# Designing a nanobody against a Drexlerviridae tail fiber protein

The surface covered here belongs to the tail fiber protein of a Drexlerviridae phage; the sequence may be one domain of it. The patch combines strands with greasy side chains, a helix carrying both acidic and oily residues, and loops rich in glycine. The binder is a nanobody, a single antibody domain that makes contact mainly through three loops, CDR1, CDR2 and CDR3.

Target sequence: MRKLTRDEERFKSCLKKSKSKTIHLSTNGSQLFWYFKDVDQTGWHPETITDLIRDDLIQIRLMVGGGAGVAYYQGITWSK

Starting nanobody: EVQLVESGGGQVETGGSLRLSCQASGSLSSYLLIAWFRQRPGKEREFVATIFIRGGSTTYGSSVKGRFTISRDNAKSTVYLQMNSLKPEDTAVYYCYALARYSFSWGQGTQVTVSS

Computed backbone of the complex, before any changes:
């Protein structure tokens, strides 16, 4: 298992706190970011989440693109 | 590796239109989303528009909503940005961005210049 970046450590911590285990993709008009609706924390750049998936550090049960620009990854677990 | 090739940039007068194209390697179905960003002179790169591949839903930056339309052609593995009612402040290098499950990539950029 590779060394985690600061943002990846923060994601791991927030994932432990989250009851929904679900992140949502959003925009503030200038950037795209993932965030947990049930954890009061700054979100993550899309690339951070992609790197975690690519390196098998997290698994996602369901990836959904929704209407009105809403997309979410559901059932997130940290790999052992 | 994901490779993206932008085209369609150029010079146009205020009020004019341009259509940008972003051809992505492989099938579009392999991506979560394809988006356009731009970098205006002296500014940081900013979000313009995205299309979520699975659902087909679209989202726009506040400064372009109502004027720009993002769309796709699955057969050509291409995403388009139709830019209407162009303004001088739309002058920028426009970048295609692709986000997939295991990778992401930026295109090389295409210049759009809107003259008064």
């Amino acid at each position: 298992m590779r060394k985690l970046t600061r943002d990846e450590e923060r994601f791991k911590s927030c994932l432990k706190k989250s009851k929904s285990k679900t992140i949502h993709l959003s925009t503030n008009g200038s950037q795209l970011f993932w965030y947990f609706k049930d954890v009061d924390q700054t979100g993550w750049h899309p690339e951070t989440i992609t790197d975690l998936i690519r390196d098998d550090l997290i698994q996602i049960r369901l990836m959904v693109g929704g209407g009105a620009g809403v997309a979410y990854y559901q059932g997130i677990t940290w790999s052992k | 590796e994901v490779q993206l090739v932008e085209s369609g940039g150029g010079q146009v007068e205020t009020g004019g239109s341009l259509r940008l194209s972003c051809q992505a390697s492989g099938s579009l179905s392999s991506y979560l989303l394809i988006a356009w960003f731009r970098q205006r002179p002296g500014k940081e790169r900013e979000f313009v528009a995205t299309i979520f591949i699975r659902g087909g839903s679209t989202t726009y930056g506040s400064s372009v909503k109502g004027r720009f339309t993002i769309s796709r052609d699955n057969a050509k593995s291409t995403v388009y940005l139709q830019m209407n009612s162009l303004k001088p402040e739309d002058t920028a290098v426009y970048y295609c961005y692709a986000l997939a499950r295991y990778s992401f990539s930026w295109g090389q950029g295409t210049q759009v210049t809107v003259s008064s």

Numbering runs straight along each chain, not by an antibody scheme. On the target, L25, L32, W34, M63, A71 and Y73 supply the greasy strand surface, P46 to R54 the helix, and G65 to G69 most of the glycine-rich loop.

Structures and outcomes alike are computed, not measured: each variant is judged by how favorable a structure prediction model finds its interface. Whether any of these designs really binds is unknown. Each step is compared with the parent, the best design so far.

## First looks at CDR1, CDR2 and CDR3

Would R54F/Y97K, in CDR2 and CDR3, help or hurt the predicted interaction with the target?

Result: Hurt, by prediction, so the parent stays. One substitution trades a positive charge for an aromatic ring, and the other does the reverse. The model settles on no trustworthy placement for either the parent or the variant, so there are no contacts to explain the drop.

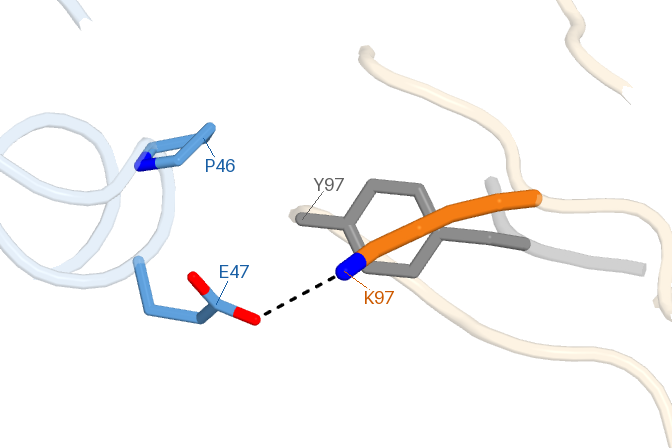
Y97K on the binder near target residues P46 and E47, with the old side chain gray, the new one orange and the target's residues blue. Each close-up shows one of several predicted models, with close polar atoms joined by dashes; only those that persist from model to model count as bonds in the text.

How should F52A/T58V, both in CDR2, be ranked against the parent in predicted binding?

Result: Below the parent, which is kept. F52A removes a large aromatic side chain, while T58V swaps a hydroxyl for a methyl at similar size. The loss of greasy surface at 52 may matter, but the placement is still too uncertain to show it, and the two substitutions arrive together.

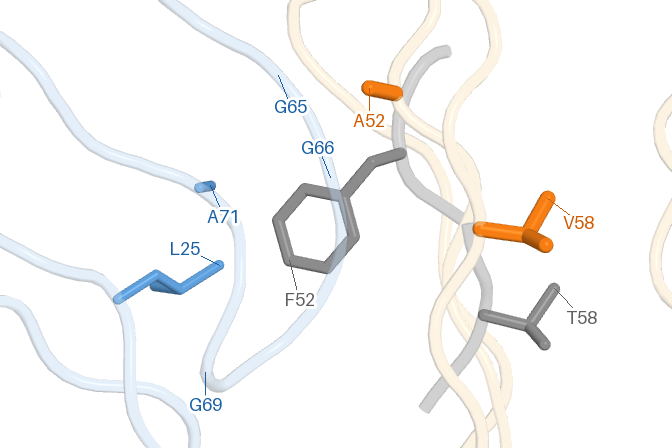
F52A and T58V on the binder, with target residues L25, G65, G66, G69 and A71.

Would L32F in CDR1 with F52I in CDR2 tighten or loosen the predicted grip?

Result: Loosen it, according to the model, and neither substitution is carried forward. Both positions stay greasy, with the aromatic ring moving from one to the other. Without a dependable placement, the contacts cannot say why this ranks worse.

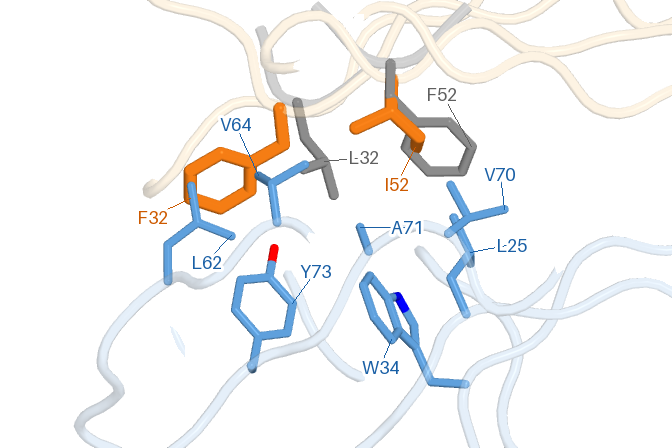
L32F and F52I on the binder, with target residues L25, W34, L62, V64, V70, A71 and Y73.

## CDR3 beside the helix

Does predicted binding survive F104Y, near the end of CDR3, intact?

Result: Yes, and it is expected to improve, so Y104 joins the parent. F104 had no readable contacts. Y104 now sits against the target's E47, T50 and D51 and hydrogen-bonds to D51. This substitution was made alone, so the gain is its own. The likely reason is the added hydroxyl, which gives an aromatic side chain a polar partner on an acidic stretch of helix.

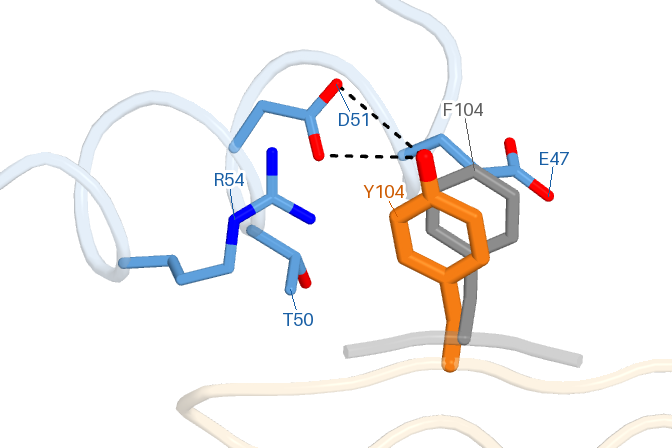
F104Y on the binder, with target residues E47, T50, D51 and R54.

Would R101L/S103A, both in CDR3, help or hurt the modelled interaction?

Result: Help, by prediction, and both are carried forward. R101's side chain had hydrogen-bonded to the backbone of the target's I60; L101 instead nestles against I53, I60 and Y73. Position 103 touches T50 only lightly before and after. Elsewhere, binder L33 gains contact with target L32, while F47 loses Q31. A greasy side chain plausibly suits this greasy pocket better than a charged one, though the pair was not separated.

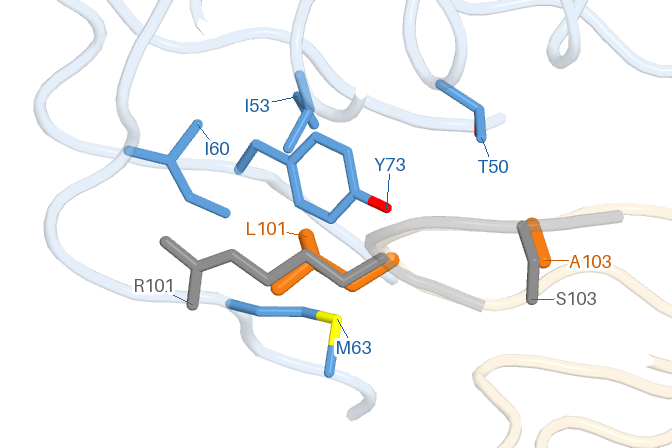
R101L and S103A on the binder, with target residues T50, I53, I60, M63 and Y73.

## CDR1 and CDR3 over the strands

How should L32N in CDR1 with L99W in CDR3 be ranked against the parent in predicted binding?

Result: Below it, so the parent stands. L32 had rested on the target's W34 and M63; N32 hydrogen-bonds to Y73 instead. W99 keeps L99's contact with P46, adds W34 and Y73, and forms hydrogen bonds to T50 and to the backbone of P46. F47, T59 and L101 also gain contacts. More contacts, then, do not mean a better rank. A polar asparagine on a greasy patch may be the cost, but the pair hides which change matters.

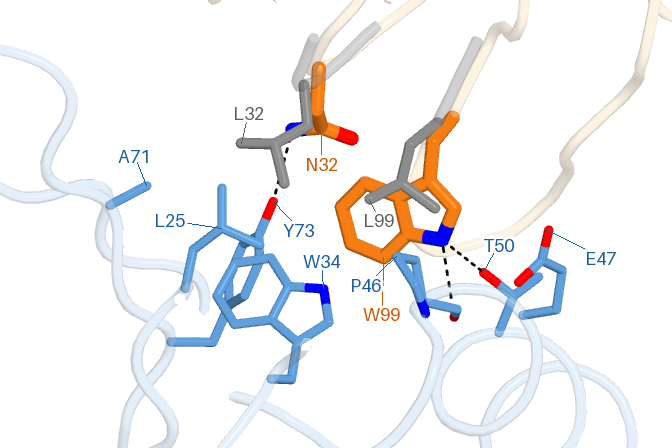
L32N and L99W on the binder, with target residues L25, W34, P46, E47, T50, A71 and Y73.

Would L32P/L33Y, neighbors in CDR1, tighten or loosen the predicted grip?

Result: Loosen it, and by a large margin; the parent is kept. L32 had covered the target's W34 and M63, and L33 had touched target L32. In the variant the model no longer finds a placement it trusts, so both contacts disappear from view. Proline's rigidity may disturb the loop, though L33Y could contribute too.

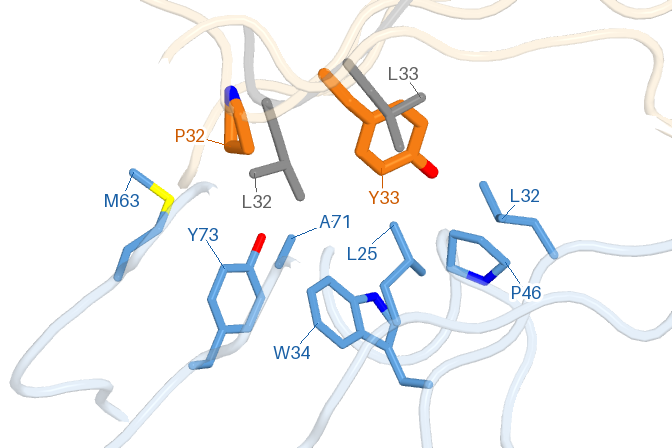
L32P and L33Y on the binder, with target residues L25, L32, W34, P46, M63, A71 and Y73.

Does predicted binding survive L99F/Y102S, both in CDR3, intact?

Result: No, it is expected to weaken greatly, and neither substitution is kept. F99 holds L99's contact with P46 and adds W34 and T50. Y102 had leaned on I53, whereas S102 only grazes T50, I53 and R54. One position gains contact and the other loses it, so the picture does not explain so large a fall.

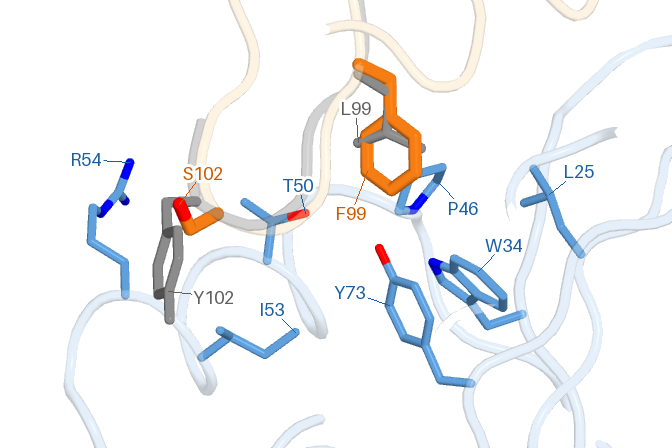
L99F and Y102S on the binder, with target residues L25, W34, P46, T50, I53, R54 and Y73.

## CDR2 against the glycine-rich loop

Would R54E/T59L, both in CDR2, help or hurt the modelled interaction?

Result: Help, by prediction, and both enter the parent. R54 had only brushed the target's G65; E54 lies against it and its side chain hydrogen-bonds to G65's backbone. Position 59 makes slight contacts throughout, shifting from T27 and G69 to T27 and L32. S62 gains a backbone-to-backbone bond with G29, and F47 regains Q31, while L33 leaves L32. The new bond at G65 is a plausible reason, but T59L may share the credit.

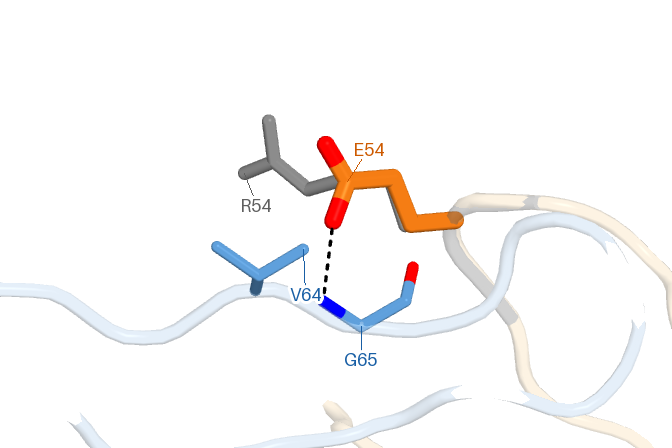
R54E on the binder, with target residues V64 and G65.

How should F52I in CDR2 with A100I/Y102P in CDR3 be ranked against the parent in predicted binding?

Result: Below it, and the parent is unchanged. F52 had covered the target's L25, G66 and A71; I52 loses G66. I100 gives up light contacts with T50 and Y73, and P102 trades I53 for R54. S57 and S62 find new partners in G67 and G29, but R45's backbone bond to Q31, F47's contact with S30 and E54's bond to G65 all go. These losses may outweigh the gains, with no single substitution to blame.

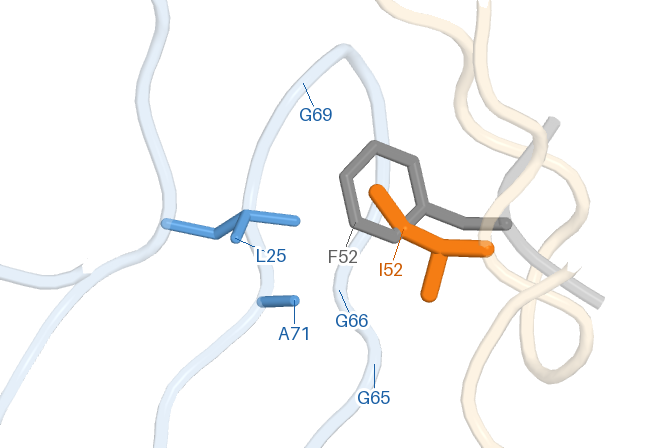
F52I on the binder, with target residues L25, G65, G66, G69 and A71.

## The middle of CDR3

Would Y102V, in CDR3, tighten or loosen the predicted grip?

Result: Neither, likely; it ranks about level, and the parent keeps Y102. Y102 sits against the target's I53, while V102 sits against R54. A backbone-to-backbone bond between G55 and G65 also drops out. Since this substitution stands alone, it suggests that an aromatic ring is not essential at 102.

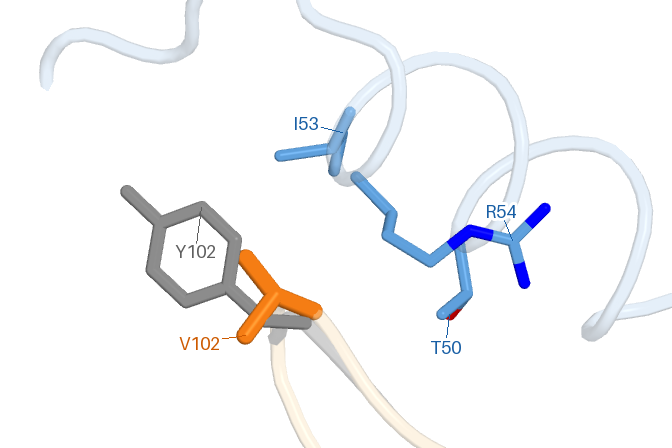
Y102V on the binder, with target residues T50, I53 and R54.

Does predicted binding survive Y102Q/Y104H, both in CDR3, intact?

Result: No, the model expects it to weaken, so both tyrosines remain. Q102 swaps Y102's firm contact with I53 for slight touches on T50, I53 and R54. H104 keeps E47, T50 and the hydrogen bond to D51, but no longer rests against D51. F47, E54 and G55 also lose contacts with S30 and G65. Histidine's smaller side chain may fill the space by the helix less well, though Y102Q clouds the reading.

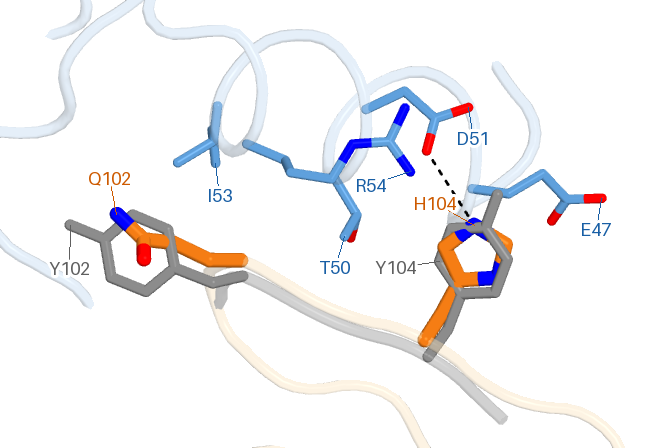
Y102Q and Y104H on the binder, with target residues E47, T50, D51, I53 and R54.

Would Y97N/A100I/L101I, all in CDR3, help or hurt the modelled interaction?

Result: Hurt, by prediction, and the parent stays. Y97 had hydrogen-bonded to the target's E47 and lain against it; N97 reaches nothing steadily. I100 keeps A100's light touches on T50 and Y73, and I101 holds I53 but trades Y73 for I60. L33 and Y104 gain contacts, while R45, F47 and G55 lose theirs. The clearest local loss is at E47, where asparagine lacks tyrosine's size and ring, but three substitutions share the result.

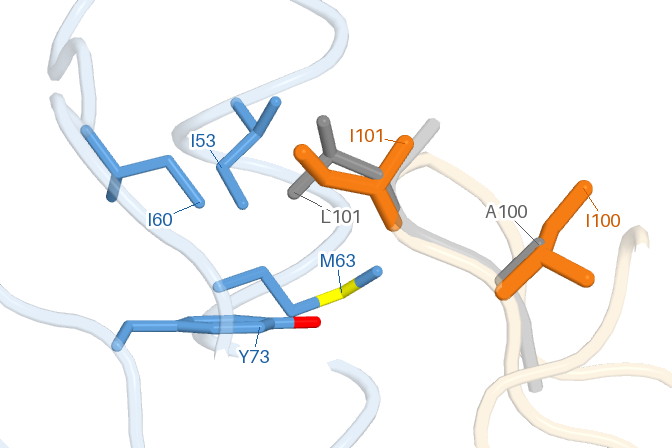
A100I and L101I on the binder, with target residues I53, I60, M63 and Y73.

## CDR1 and CDR2 at the strands and loop

How should L32H in CDR1, S57Q in CDR2 and A103T in CDR3 be ranked against the parent in predicted binding?

Result: Below it, so none is kept. H32 holds the target's M63 and gains contact and a hydrogen bond with Y73, but gives up W34. Q57 keeps S57's bond to G66's backbone and spreads over G66, G67 and G69. T103, like A103, meets T50 only lightly. R45, E54 and G55 each lose a hydrogen bond. A polar ring in a greasy patch is one possible cost, and it cannot be isolated here.

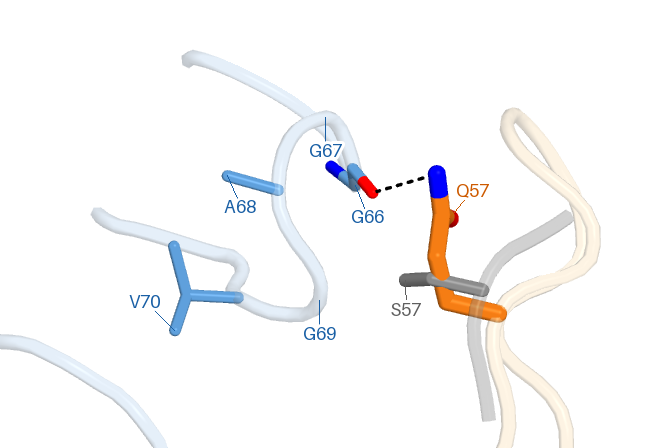
S57Q on the binder, with target residues G66, G67, A68, G69 and V70.

Would E54S/S57W, both in CDR2, tighten or loosen the predicted grip?

Result: Loosen it, by the model's estimate, and the parent is kept. E54 had bonded to the backbone of the target's G65 and rested on it; S54 has no steady contact. W57 gives up S57's bond to G66's backbone and leans on G69. Serine is probably too short to replace glutamate, while tryptophan's effect remains unseparated.

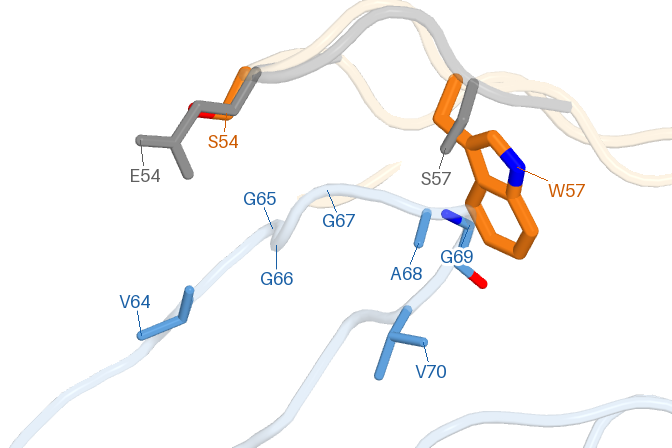
E54S and S57W on the binder, with target residues V64, G65, G66, G67, A68, G69 and V70.

## The two ends of CDR3

Does predicted binding survive L99I/A103G/Y104H, all in CDR3, intact?

Result: No, it is expected to weaken sharply, and the parent stands. I99 still meets the target's P46, and G103 still lightly touches T50. H104 retains E47, T50 and the bond to D51, but not its contact against D51. R45's backbone bond to Q31 and L101's contact with Y73 also vanish. These modest losses do not fully account for so large a drop.

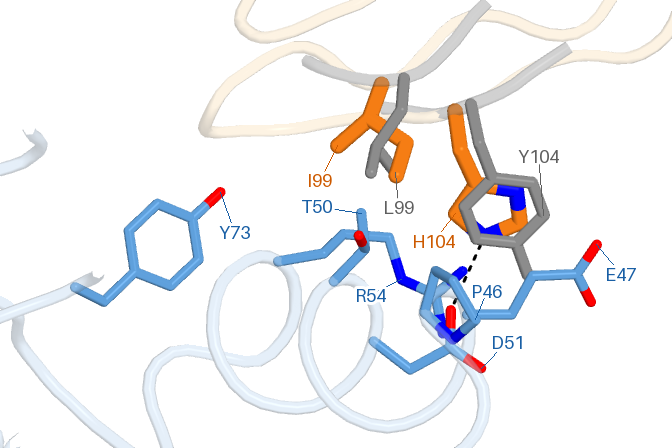
L99I and Y104H on the binder, with target residues P46, E47, T50, D51, R54 and Y73.

Would Y97I/L99R, both in CDR3, help or hurt the modelled interaction?

Result: Hurt, and badly, by prediction; neither is carried forward. Y97 had bonded to the target's E47, and L99 had sat on P46. With both changed, the model loses any dependable placement. Isoleucine lacks tyrosine's hydroxyl, and arginine brings charge to a greasy contact; either could be responsible.

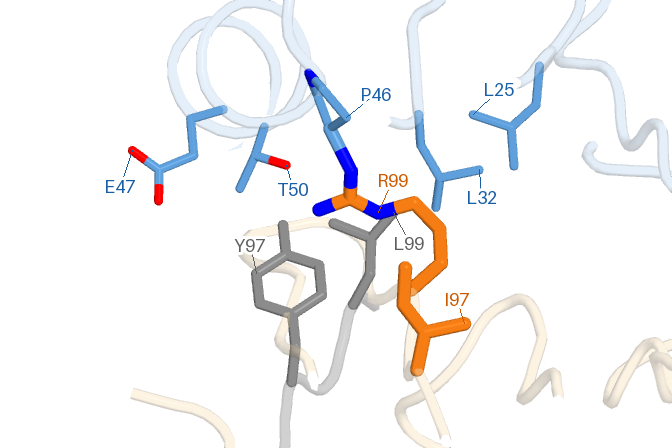
Y97I and L99R on the binder, with target residues L25, L32, P46, E47 and T50.

## CDR2 and CDR3 together

How should F52L/S57Q in CDR2 with A100G in CDR3 be ranked against the parent in predicted binding?

Result: Above it, so all three are carried forward. L52 covers the target's G65 and A71, leaving L25 and G66. Q57 lies against G66 but loses S57's bond to its backbone. G100 replaces light touches on T50 and Y73 with a backbone hydrogen bond to T50. L32 gains A71 and S62 gains G29, while R45, F47 and E54 each lose a contact. Glycine's lack of a side chain may let the backbone approach T50, but the three substitutions share the credit.

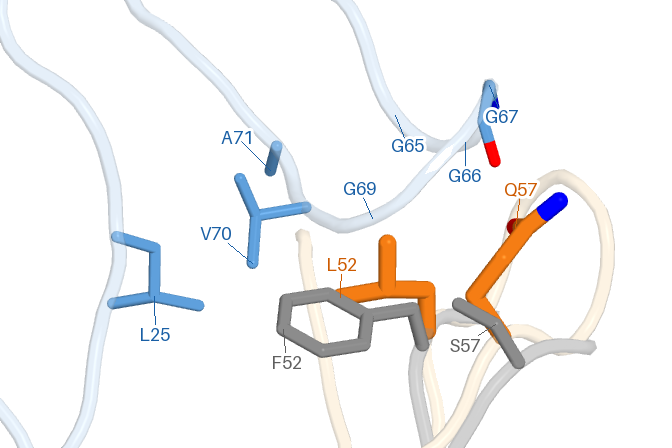
F52L and S57Q on the binder, with target residues L25, G65, G66, G67, G69, V70 and A71.

The last parent is the overall best, ranked far above the start, with a confidently predicted interface.

Final nanobody: EVQLVESGGGQVETGGSLRLSCQASGSLSSYLLIAWFRQRPGKEREFVATILIEGGQTLYGSSVKGRFTISRDNAKSTVYLQMNSLKPEDTAVYYCYALGLYAYSWGQGTQVTVSS

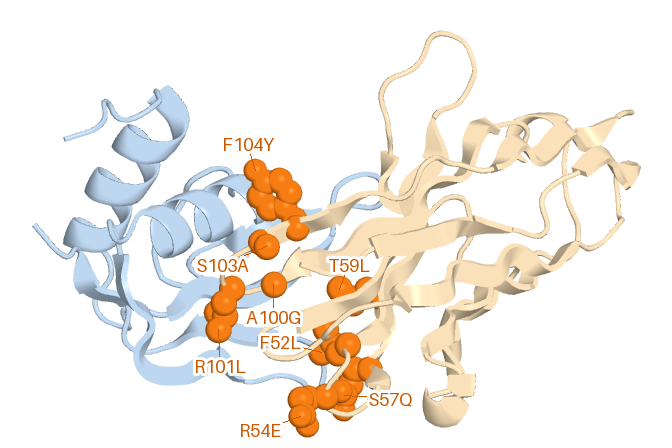
The whole final complex, with the target pale blue, the binder pale orange, and the side chains that differ from the start as orange spheres.

## What this target wants from a binder

The predictions favor a CDR3 that pairs aromatic, hydroxyl-bearing side chains with the acidic helix. Y104 has the firmest support: F104Y improved the design alone, and both sets containing Y104H ranked worse. Y97 meets E47, and every set replacing it, with lysine, asparagine or isoleucine, fell, though never in isolation.

Between them, greasy side chains are favored. L99 sits on P46, and tryptophan, phenylalanine, isoleucine and arginine all came in losing sets, so added bulk or charge there looks risky. L101 suits the pocket near M63 and Y73. At 100, small seems best: glycine came with a gain, isoleucine twice with losses. Position 102 is more forgiving, since valine alone ranked level.

In CDR1, L32 belongs on the greasy strands. Phenylalanine, asparagine, proline and histidine all appeared in sets that ranked lower, so polar or rigid replacements are best avoided.

CDR2 calls for more caution. Leucine at 52 came with a gain, while alanine and isoleucine came with losses; size alone cannot explain that, as leucine and isoleucine are equally large. Glutamate at 54 arrived with an improvement, yet its bond to G65 is absent from the final interface. Glutamine at 57 appeared in both a losing and a winning set, so its value depends on its companions or remains hidden by them.

The broadest lesson is that counting contacts is not enough: some variants gained several and still ranked worse. What the predictions favor is matching chemistry, with tyrosines by the acidic helix, greasy side chains over the strands, and little bulk where the backbone meets T50.